# Nanobody substitutions against a DUF2188 protein

The target is a DUF2188 domain-containing protein from the Rhizobium/Agrobacterium group.

Target sequence: MPRAFTSISIFAFDLDDRGQPVRAWKTVYDGGEAEAVEEAKAAARSHAGALVVKREGHPVVGEEGDPIVVFQSGKIGDFD

Starting nanobody, numbered sequentially along the chain: QVQLVESGGGLVQAGGSLRLSCAASGRTSSISIMGWFRQAPGKEREFVAAIKWSRGTTYYADSVKGRFTISRDNAKNTVYLQMNSLKPEDTAVYYCAAKVNPGVGFRPGDFDYWGQGTQVTVSS

Predicted structure:
Amino acid sequence: MPRAFTSISIFAFDLDDRGQPVRAWKTVYDGGEAEAVEEAKAAARSHAGALVVKREGHPVVGEEGDPIVVFQSGKIGDFD
Amino acid sequence: QVQLVESGGGLVQAGGSLRLSCAASGRTSSISIMGWFRQAPGKEREFVAAIKWSRGTTYYADSVKGRFTISRDNAKNTVYLQMNSLKPEDTAVYYCAAKVNPGVGFRPGDFDYWGQGTQVTVSS
Repeated sequence: MPRAFTSISIFAFDLDDRGQPVRAWKTVYDGGEAEAVEEAKAAARSHAGALVVKREGHPVVGEEGDPIVVFQSGKIGDFD
Repeated sequence: QVQLVESGGGLVQAGGSLRLSCAASGRTSSISIMGWFRQAPGKEREFVAAIKWSRGTTYYADSVKGRFTISRDNAKNTVYLQMNSLKPEDTAVYYCAAKVNPGVGFRPGDFDYWGQGTQVTVSS
């Protein structure tokens, strides 16, 4: 029986020469939402910004839901 | 006090592969995260990949995700960077780096120890 799933991603952002936030790195996090938020907080102490996004998907149809921001800190840029 | 020694760089054709190694020695028990940076001529040193020593969680820059794989061998205190599908824009000096602080800040200033660098050149 197919089941819906949640994916959690962490993004870190740095500033470019014009001060605009650009993506420094991304990871698809293989832990819980609370742990991802703690990692993002640590990232934000060094990087210009950090973001935790989750998406709900349905594996049978391969459909991926809209991103849901569960945490953000600092300067956030495009994450898609 | 930790010493990092990279190896495995060289010249390779576009589409090819290389495997970098970084052997750590000294007081390695304090290391929480190891990673790779690179610096092309005229550009700033940029993050490539990192791995948490204890749990093996990996982190990648967008430009290399899906092509590069970081891995570790704790028994040898060694980190590897498998670089596949290489492109000319991957040409750079690659540096191994290590940090004591377990936080996932991956700017150059977050890392405590650095290797000497190894040149990777990707020809068309």

Every structure and outcome here is a computed prediction, not a laboratory measurement.

## CDR2 and CDR3 on the target's strand and helix

Q: How does the binder mutant p.Lys52Met + p.Thr58Ser + p.Tyr59Asp + p.Phe106Trp compare with the parent, the best design so far?

A: It ranks far lower, with no reliable pose. In the parent, CDR2's Lys52 forms a salt bridge with target Glu39, while Tyr59 hydrogen-bonds to Glu39 and lies against target Trp25 and Thr27. Removing a positive charge and adding a negative one probably suits this acidic spot poorly, though no substitution is isolated.

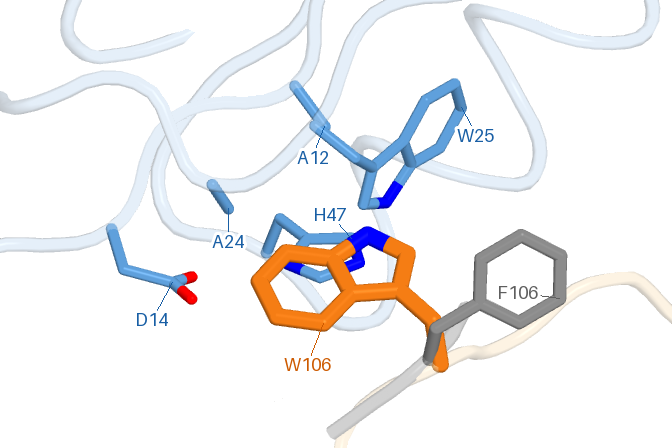
p.Phe106Trp overlaid on the parent pose near target Trp25 and His47, with the old side chain gray, the new one orange and target residues blue. The close-ups each come from a single predicted structure, whose polar contacts are dashed; only those that persist from model to model count as bonds in the text.

Q: What does p.Tyr59Asn + p.Gly103Leu + p.Val104Leu + p.Arg107His do?

A: Computed binding goes down sharply, and placement becomes uncertain. Asparagine lacks Tyr59's ring, and histidine is a poor replacement in Arg107's salt bridge with target Asp14. The CDR3 leucines may also crowd the target helix.

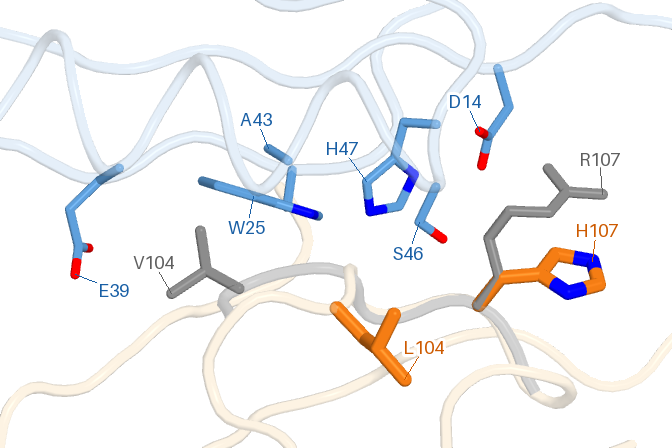
p.Val104Leu + p.Arg107His on the parent pose, with target Asp14, Trp25, Glu39 and His47.

Q: How does p.Arg107Lys + p.Asp110Tyr fare?

A: It is predicted to impair binding severely, leaving no dependable pose. Lysine keeps the charge but lacks arginine's flat guanidinium group, which may suit packing against target His47. Bulky tyrosine replaces Asp110, which hydrogen-bonds to target Ser46. Either could be responsible.

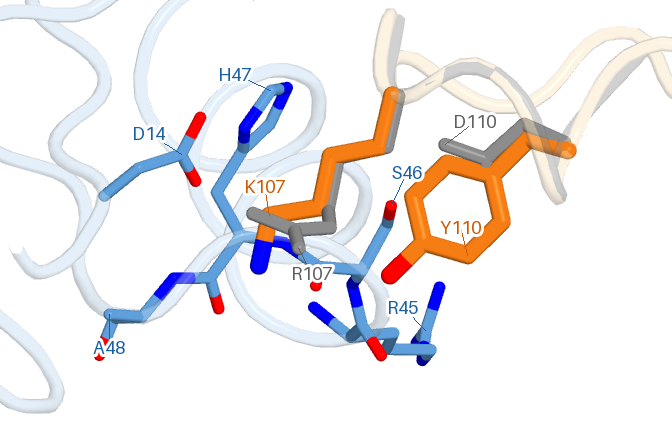
p.Arg107Lys + p.Asp110Tyr on the parent pose, with target Asp14, Ser46 and His47.

Q: What about p.Phe106Met + p.Asp110Tyr?

A: This mutant ranks far lower and cannot be placed with confidence. Methionine replaces a ring resting on target Trp25. Tyr110 is shared with the previous mutant, which casts suspicion on losing Asp110 without proving the case.

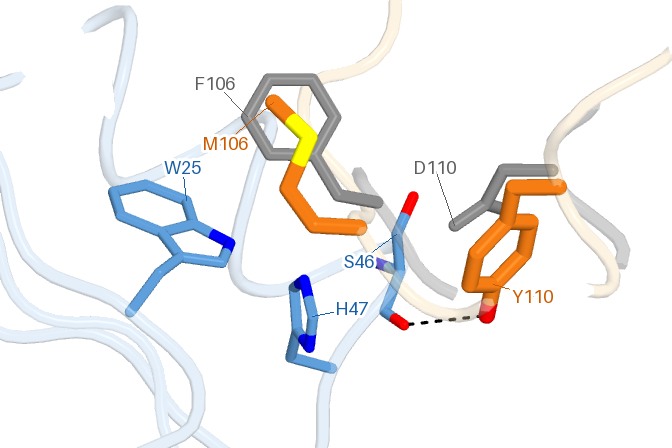
p.Phe106Met + p.Asp110Tyr beside target Trp25, Ser46 and His47.

Q: What follows from p.Val104Lys + p.Gly105Tyr + p.Arg107Ser + p.Asp110Leu?

A: It is expected to hurt greatly, and no clear pose emerges. The parent's Val104 nestles against target Trp25, Glu39 and Ala43, while Gly105 skims the helix. Larger residues may not fit there, and the polar side chains of Arg107 and Asp110 are replaced too.

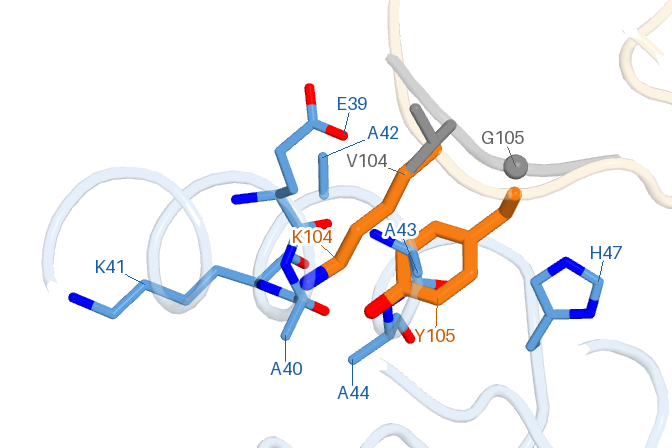
p.Val104Lys + p.Gly105Tyr on the parent pose, with target Glu39, Ala42, Ala43 and His47.

Q: Where does p.Thr58Ser + p.Tyr59Met + p.Gly103Arg + p.Phe106Asp rank?

A: It ranks far lower, without a trustworthy pose. Thr58 bonds to target Thr27 through its backbone, which serine could also do. Likelier causes include losing Tyr59's ring and hydroxyl, or putting charged Asp106 against target Trp25.

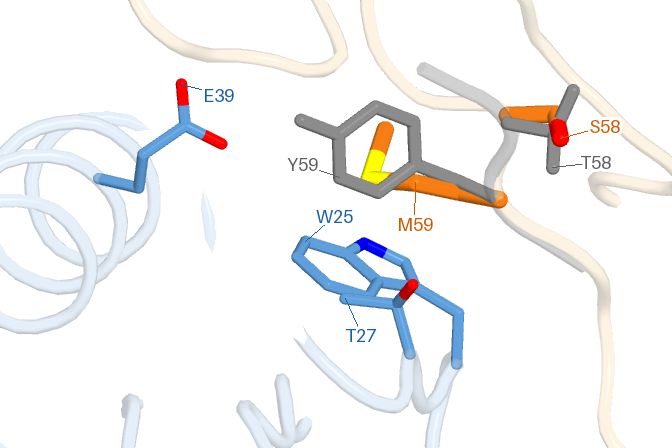
p.Thr58Ser + p.Tyr59Met on the parent pose, with target Trp25, Thr27 and Glu39.

## Around target Trp25 and Glu39

Q: What is the effect of p.Phe106Leu?

A: It is predicted to improve binding, and the mutant becomes the parent. Like phenylalanine, leucine packs against target Trp25 and keeps the backbone hydrogen bond to target His47. Binder Arg107 trades its Asp14 salt bridge for a hydrogen bond to the backbone of target Ser46. A smaller hydrophobic side chain may let the loop settle more comfortably.

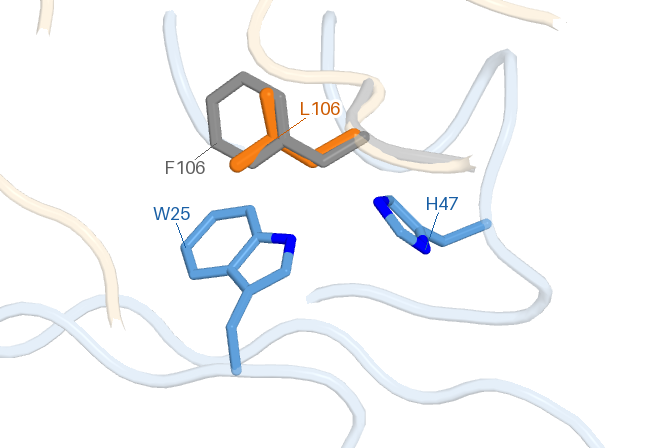
p.Phe106Leu beside target Trp25 and His47.

Q: How does p.Lys52Arg compare?

A: Computed binding is about the same, so the parent stays. Either positive residue forms the salt bridge with target Glu39. Binder Tyr59 now also packs against Glu39, with no evident benefit.

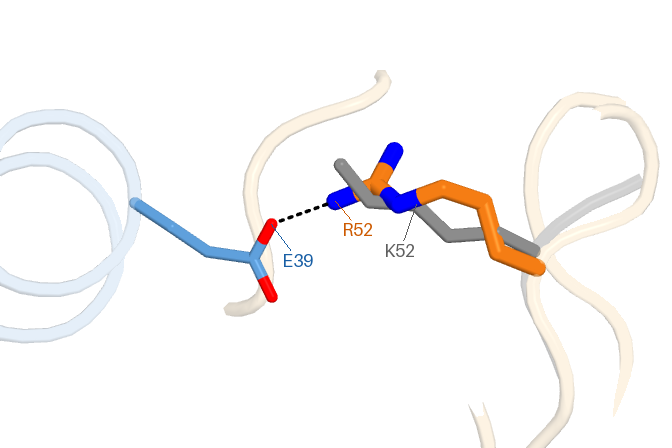
p.Lys52Arg beside target Glu39.

Q: What happens with p.Leu106Ile?

A: It is predicted to weaken binding drastically, and the pose becomes unreliable. Isoleucine matches leucine in size but branches next to the backbone. That shape may disturb the packing on target Trp25 or the backbone bond to target His47.

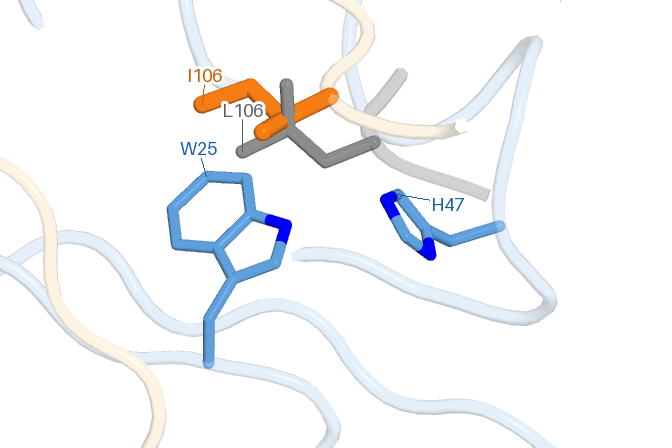
p.Leu106Ile beside target Trp25 and His47.

Q: And p.Lys52Arg + p.Leu106Met + p.Arg107Gly + p.Pro108Ser?

A: The mutant ranks far lower, with no settled placement. Arg52 is tolerated alone, which points toward CDR3. Gly107 has no side chain to reach target Ser46 or His47, and replacing Pro108, which makes no lasting target contact, may loosen the loop.

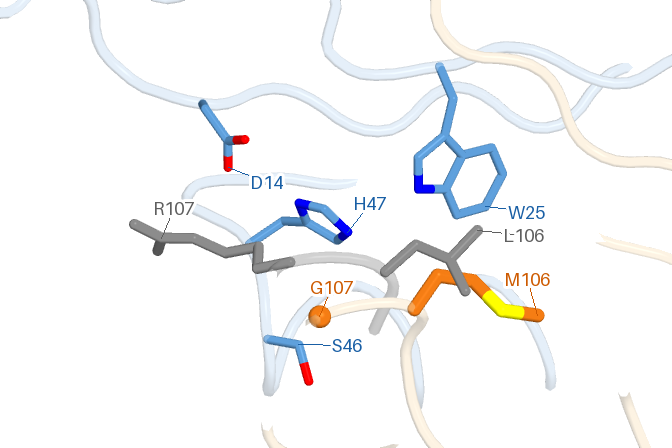
p.Leu106Met + p.Arg107Gly with target Asp14, Trp25, Ser46 and His47.

## Near target Glu35, Asp14 and His47

Q: What does p.Arg55His + p.Arg107Tyr do?

A: Computed binding goes down steeply, and the model finds no convincing pose. CDR2's Arg55 forms a salt bridge with target Glu35 in the parent, and Arg107 lies against target His47. Removing both positive charges may matter on this acidic target, but their effects cannot be separated.

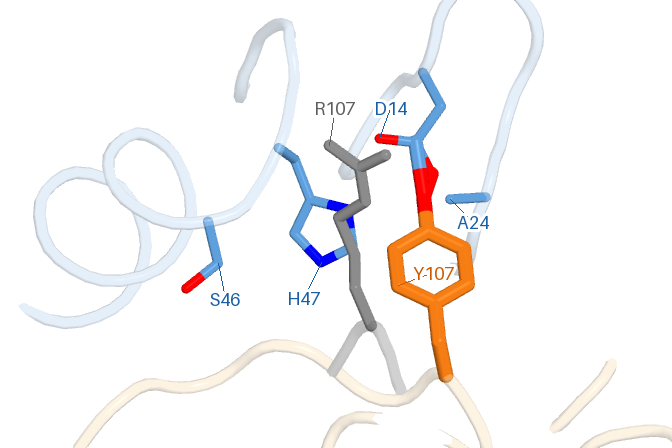
p.Arg107Tyr on its own, shown with target Asp14, Ser46 and His47.

Q: How does p.Arg55Lys + p.Gly103Ala fare?

A: It ranks about level with the parent and is not kept. Lys55 only grazes target Glu35, suggesting that this salt bridge is dispensable. Ala103, like glycine, just brushes target Ala42. Elsewhere, binder Arg107 loses its bond to target Ser46, and binder Lys65 approaches the like-charged target Lys26.

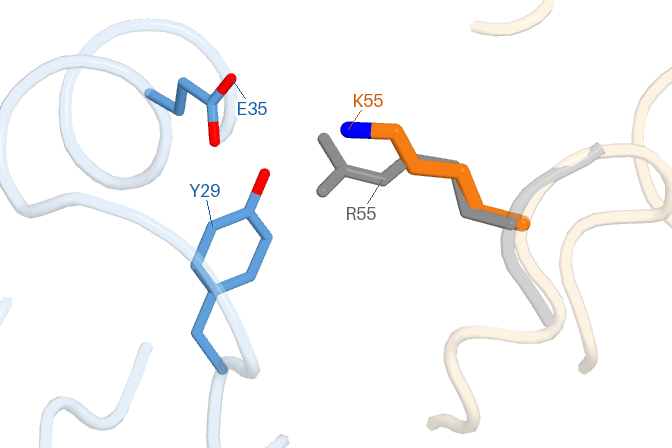
p.Arg55Lys near target Tyr29 and Glu35.

Q: What comes of p.Arg107Gln?

A: It is expected to hurt, so Arg107 stays. Glutamine keeps the contacts with target Ser46 and His47 and even adds a hydrogen bond to target Asp14. Those contacts do not explain the drop, although losing positive charge near Asp14 might.

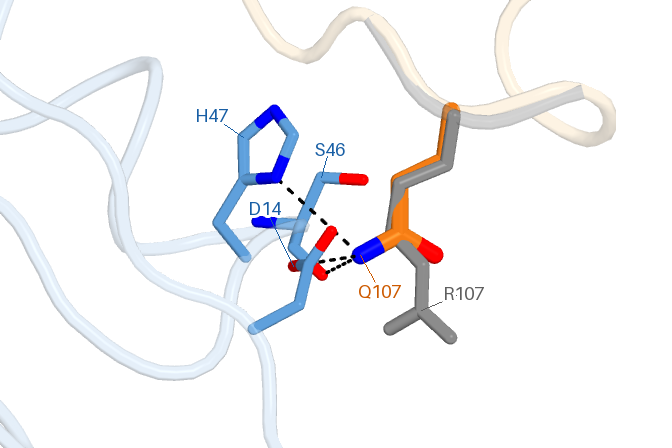
p.Arg107Gln with target Asp14, Ser46 and His47.

## The helix face and neighboring strand

Q: How does p.Arg55Lys + p.Thr58Gln + p.Gly103Ala + p.Val104Ala compare?

A: It is predicted to strengthen binding and becomes the parent. Ala104 still packs against target Trp25 and Glu39 but no longer Ala43. Gln58 keeps the backbone bond to target Thr27, and Lys55 has no lasting contact. Binder Thr57 now rests on Thr27, and Arg107 regains its salt bridge with target Asp14. Since Lys55 and Ala103 together were neutral, Gln58 or Ala104 may be what allows a closer fit.

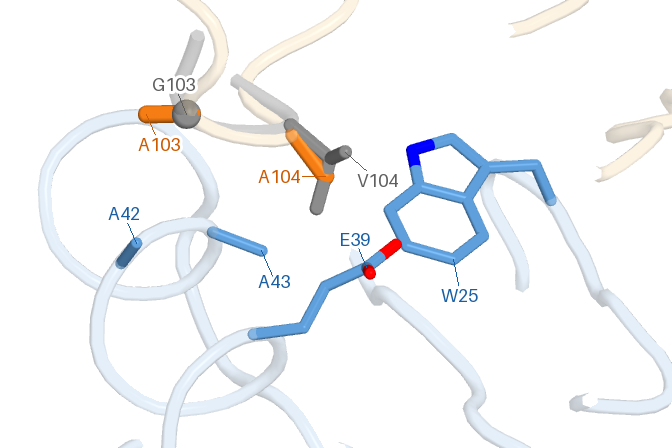
p.Gly103Ala + p.Val104Ala with target Trp25, Glu39, Ala42 and Ala43.

Q: What is the result of p.Tyr59Met + p.Gly105Asn?

A: The mutant ranks far lower and has no well-defined pose. Methionine cannot reproduce Tyr59's hydrogen bond to target Glu39. Asparagine adds a side chain where Gly105 passes target Ala43, Ser46 and His47, possibly crowding them.

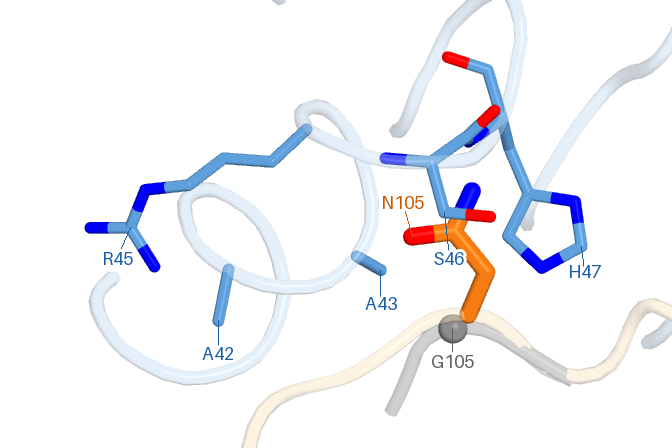
p.Gly105Asn on the parent pose, with target Ala43, Ser46 and His47.

Q: What about p.Gln58His + p.Ala104Tyr?

A: It is predicted to impair binding and is set aside. His58 keeps the backbone bond to target Thr27. Tyr104 leaves target Trp25 and Glu39, instead packing against Arg45 and Ser46 and forming a backbone bond with Ala42. Binder Lys55 gains a salt bridge with target Glu35, and Gly105 and Arg107 gain contacts with target Ser46. These apparently do not make up for the vacated site.

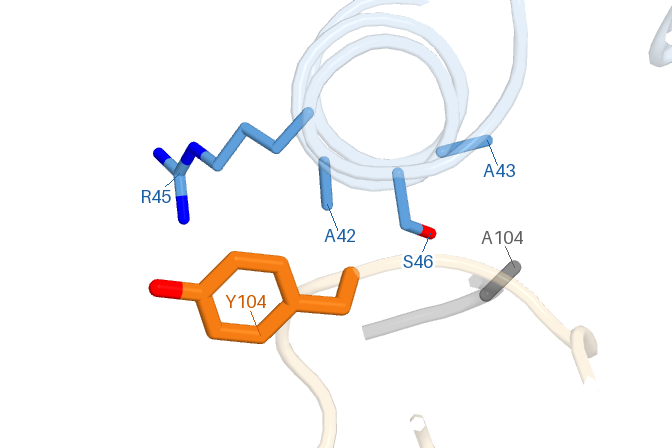
p.Ala104Tyr, with the parent overlaid on the mutant's pose, near target Ala42, Arg45 and Ser46.

Q: What does p.Leu106Met do?

A: Computed binding is essentially unchanged, and leucine stays. Methionine keeps the packing on target Trp25 and the backbone bond to target His47. Like leucine and phenylalanine, it is unbranched next to the backbone. Its tolerance here suggests that the earlier Met106 mutants suffer from their other substitutions.

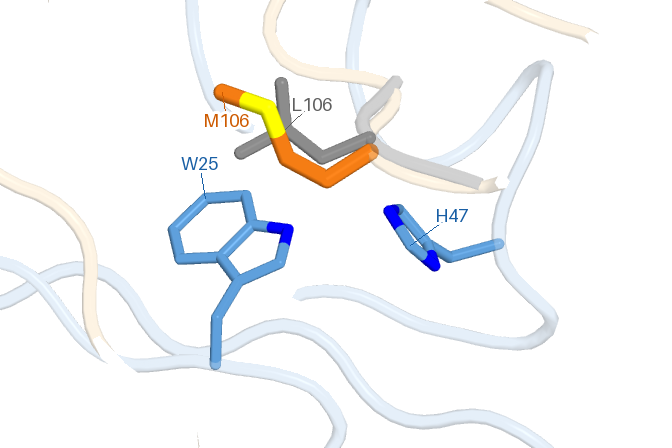
p.Leu106Met beside target Trp25 and His47.

Q: Where does p.Lys52Arg + p.Asn101Gln rank?

A: It ranks higher and becomes the parent. Arg52 preserves the salt bridge with target Glu39, while neither residue at CDR3 position 101 touches the target consistently. The contacts do not account for the gain. Arg52 alone was neutral in an earlier parent, so Gln101 or the combination may act indirectly.

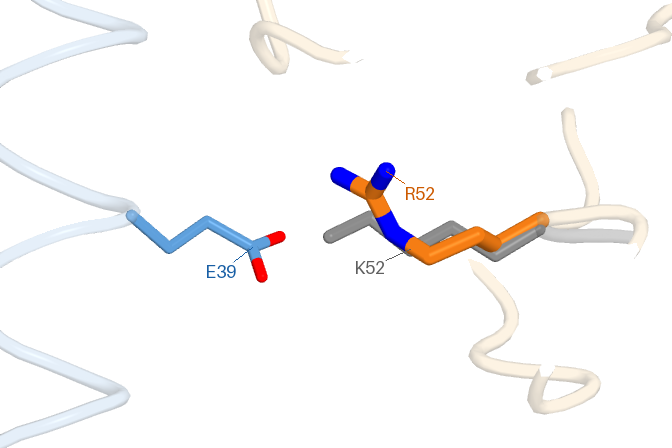
p.Lys52Arg beside target Glu39.

Q: How does p.Thr57Asn + p.Tyr59Ile + p.Ala103Trp + p.Ala104Trp fare?

A: It is expected to hurt badly, with no credible pose, and the parent stays. The substitutions replace Thr57, which rests on target Thr27, and Tyr59, which spans target Trp25, Thr27 and Glu39. The tryptophans probably also overfill the space beside the helix.

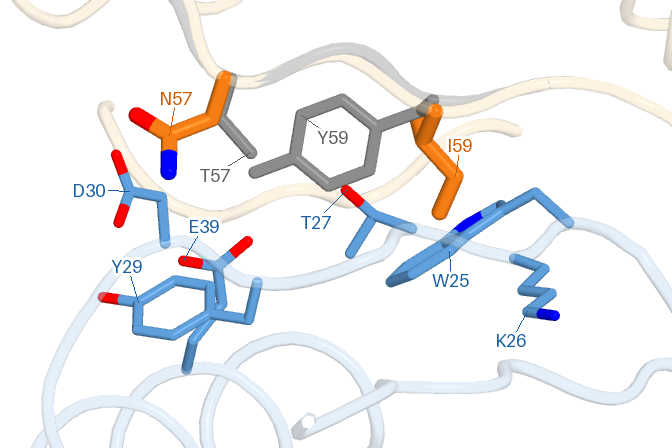
p.Thr57Asn + p.Tyr59Ile on the parent pose, with target Trp25, Thr27 and Glu39.

## What this target wants

The best design carries p.Lys52Arg + p.Arg55Lys + p.Thr58Gln + p.Asn101Gln + p.Gly103Ala + p.Val104Ala + p.Phe106Leu. It ranks far higher than the start, with a confidently predicted interface.

Final sequence: QVQLVESGGGLVQAGGSLRLSCAASGRTSSISIMGWFRQAPGKEREFVAAIRWSKGTQYYADSVKGRFTISRDNAKNTVYLQMNSLKPEDTAVYYCAAKVQPAAGLRPGDFDYWGQGTQVTVSS

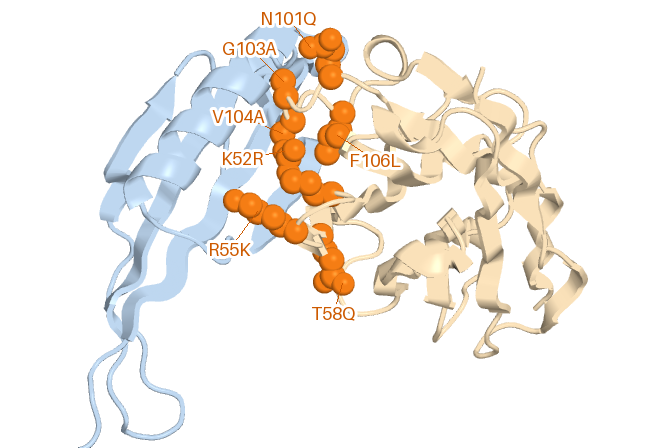
The final complex, with the target pale blue, the binder pale orange and side chains that differ from the start as orange spheres.

The predictions favor covering target Trp25 with binder Phe47, Tyr59, a small residue at 104, and leucine or methionine at 106. Target Glu39 pairs with a positive side chain at 52 and the hydroxyl of Tyr59.

Along the target strand, binder Gln58 and framework Tyr60 use their backbones to bond with Thr27 and Lys26, while framework Asp62 forms a salt bridge with Arg23. Toward the end of the helix, the predictions favor keeping Arg107 against target His47 and Asp110 bonded to target Ser46.

They disfavor isoleucine at 106 and glutamine at 107, each tested alone. Bulky residues at 103 to 105 and replacements of Tyr59 or Asp110 also look worth avoiding, although that evidence comes only from combined substitutions.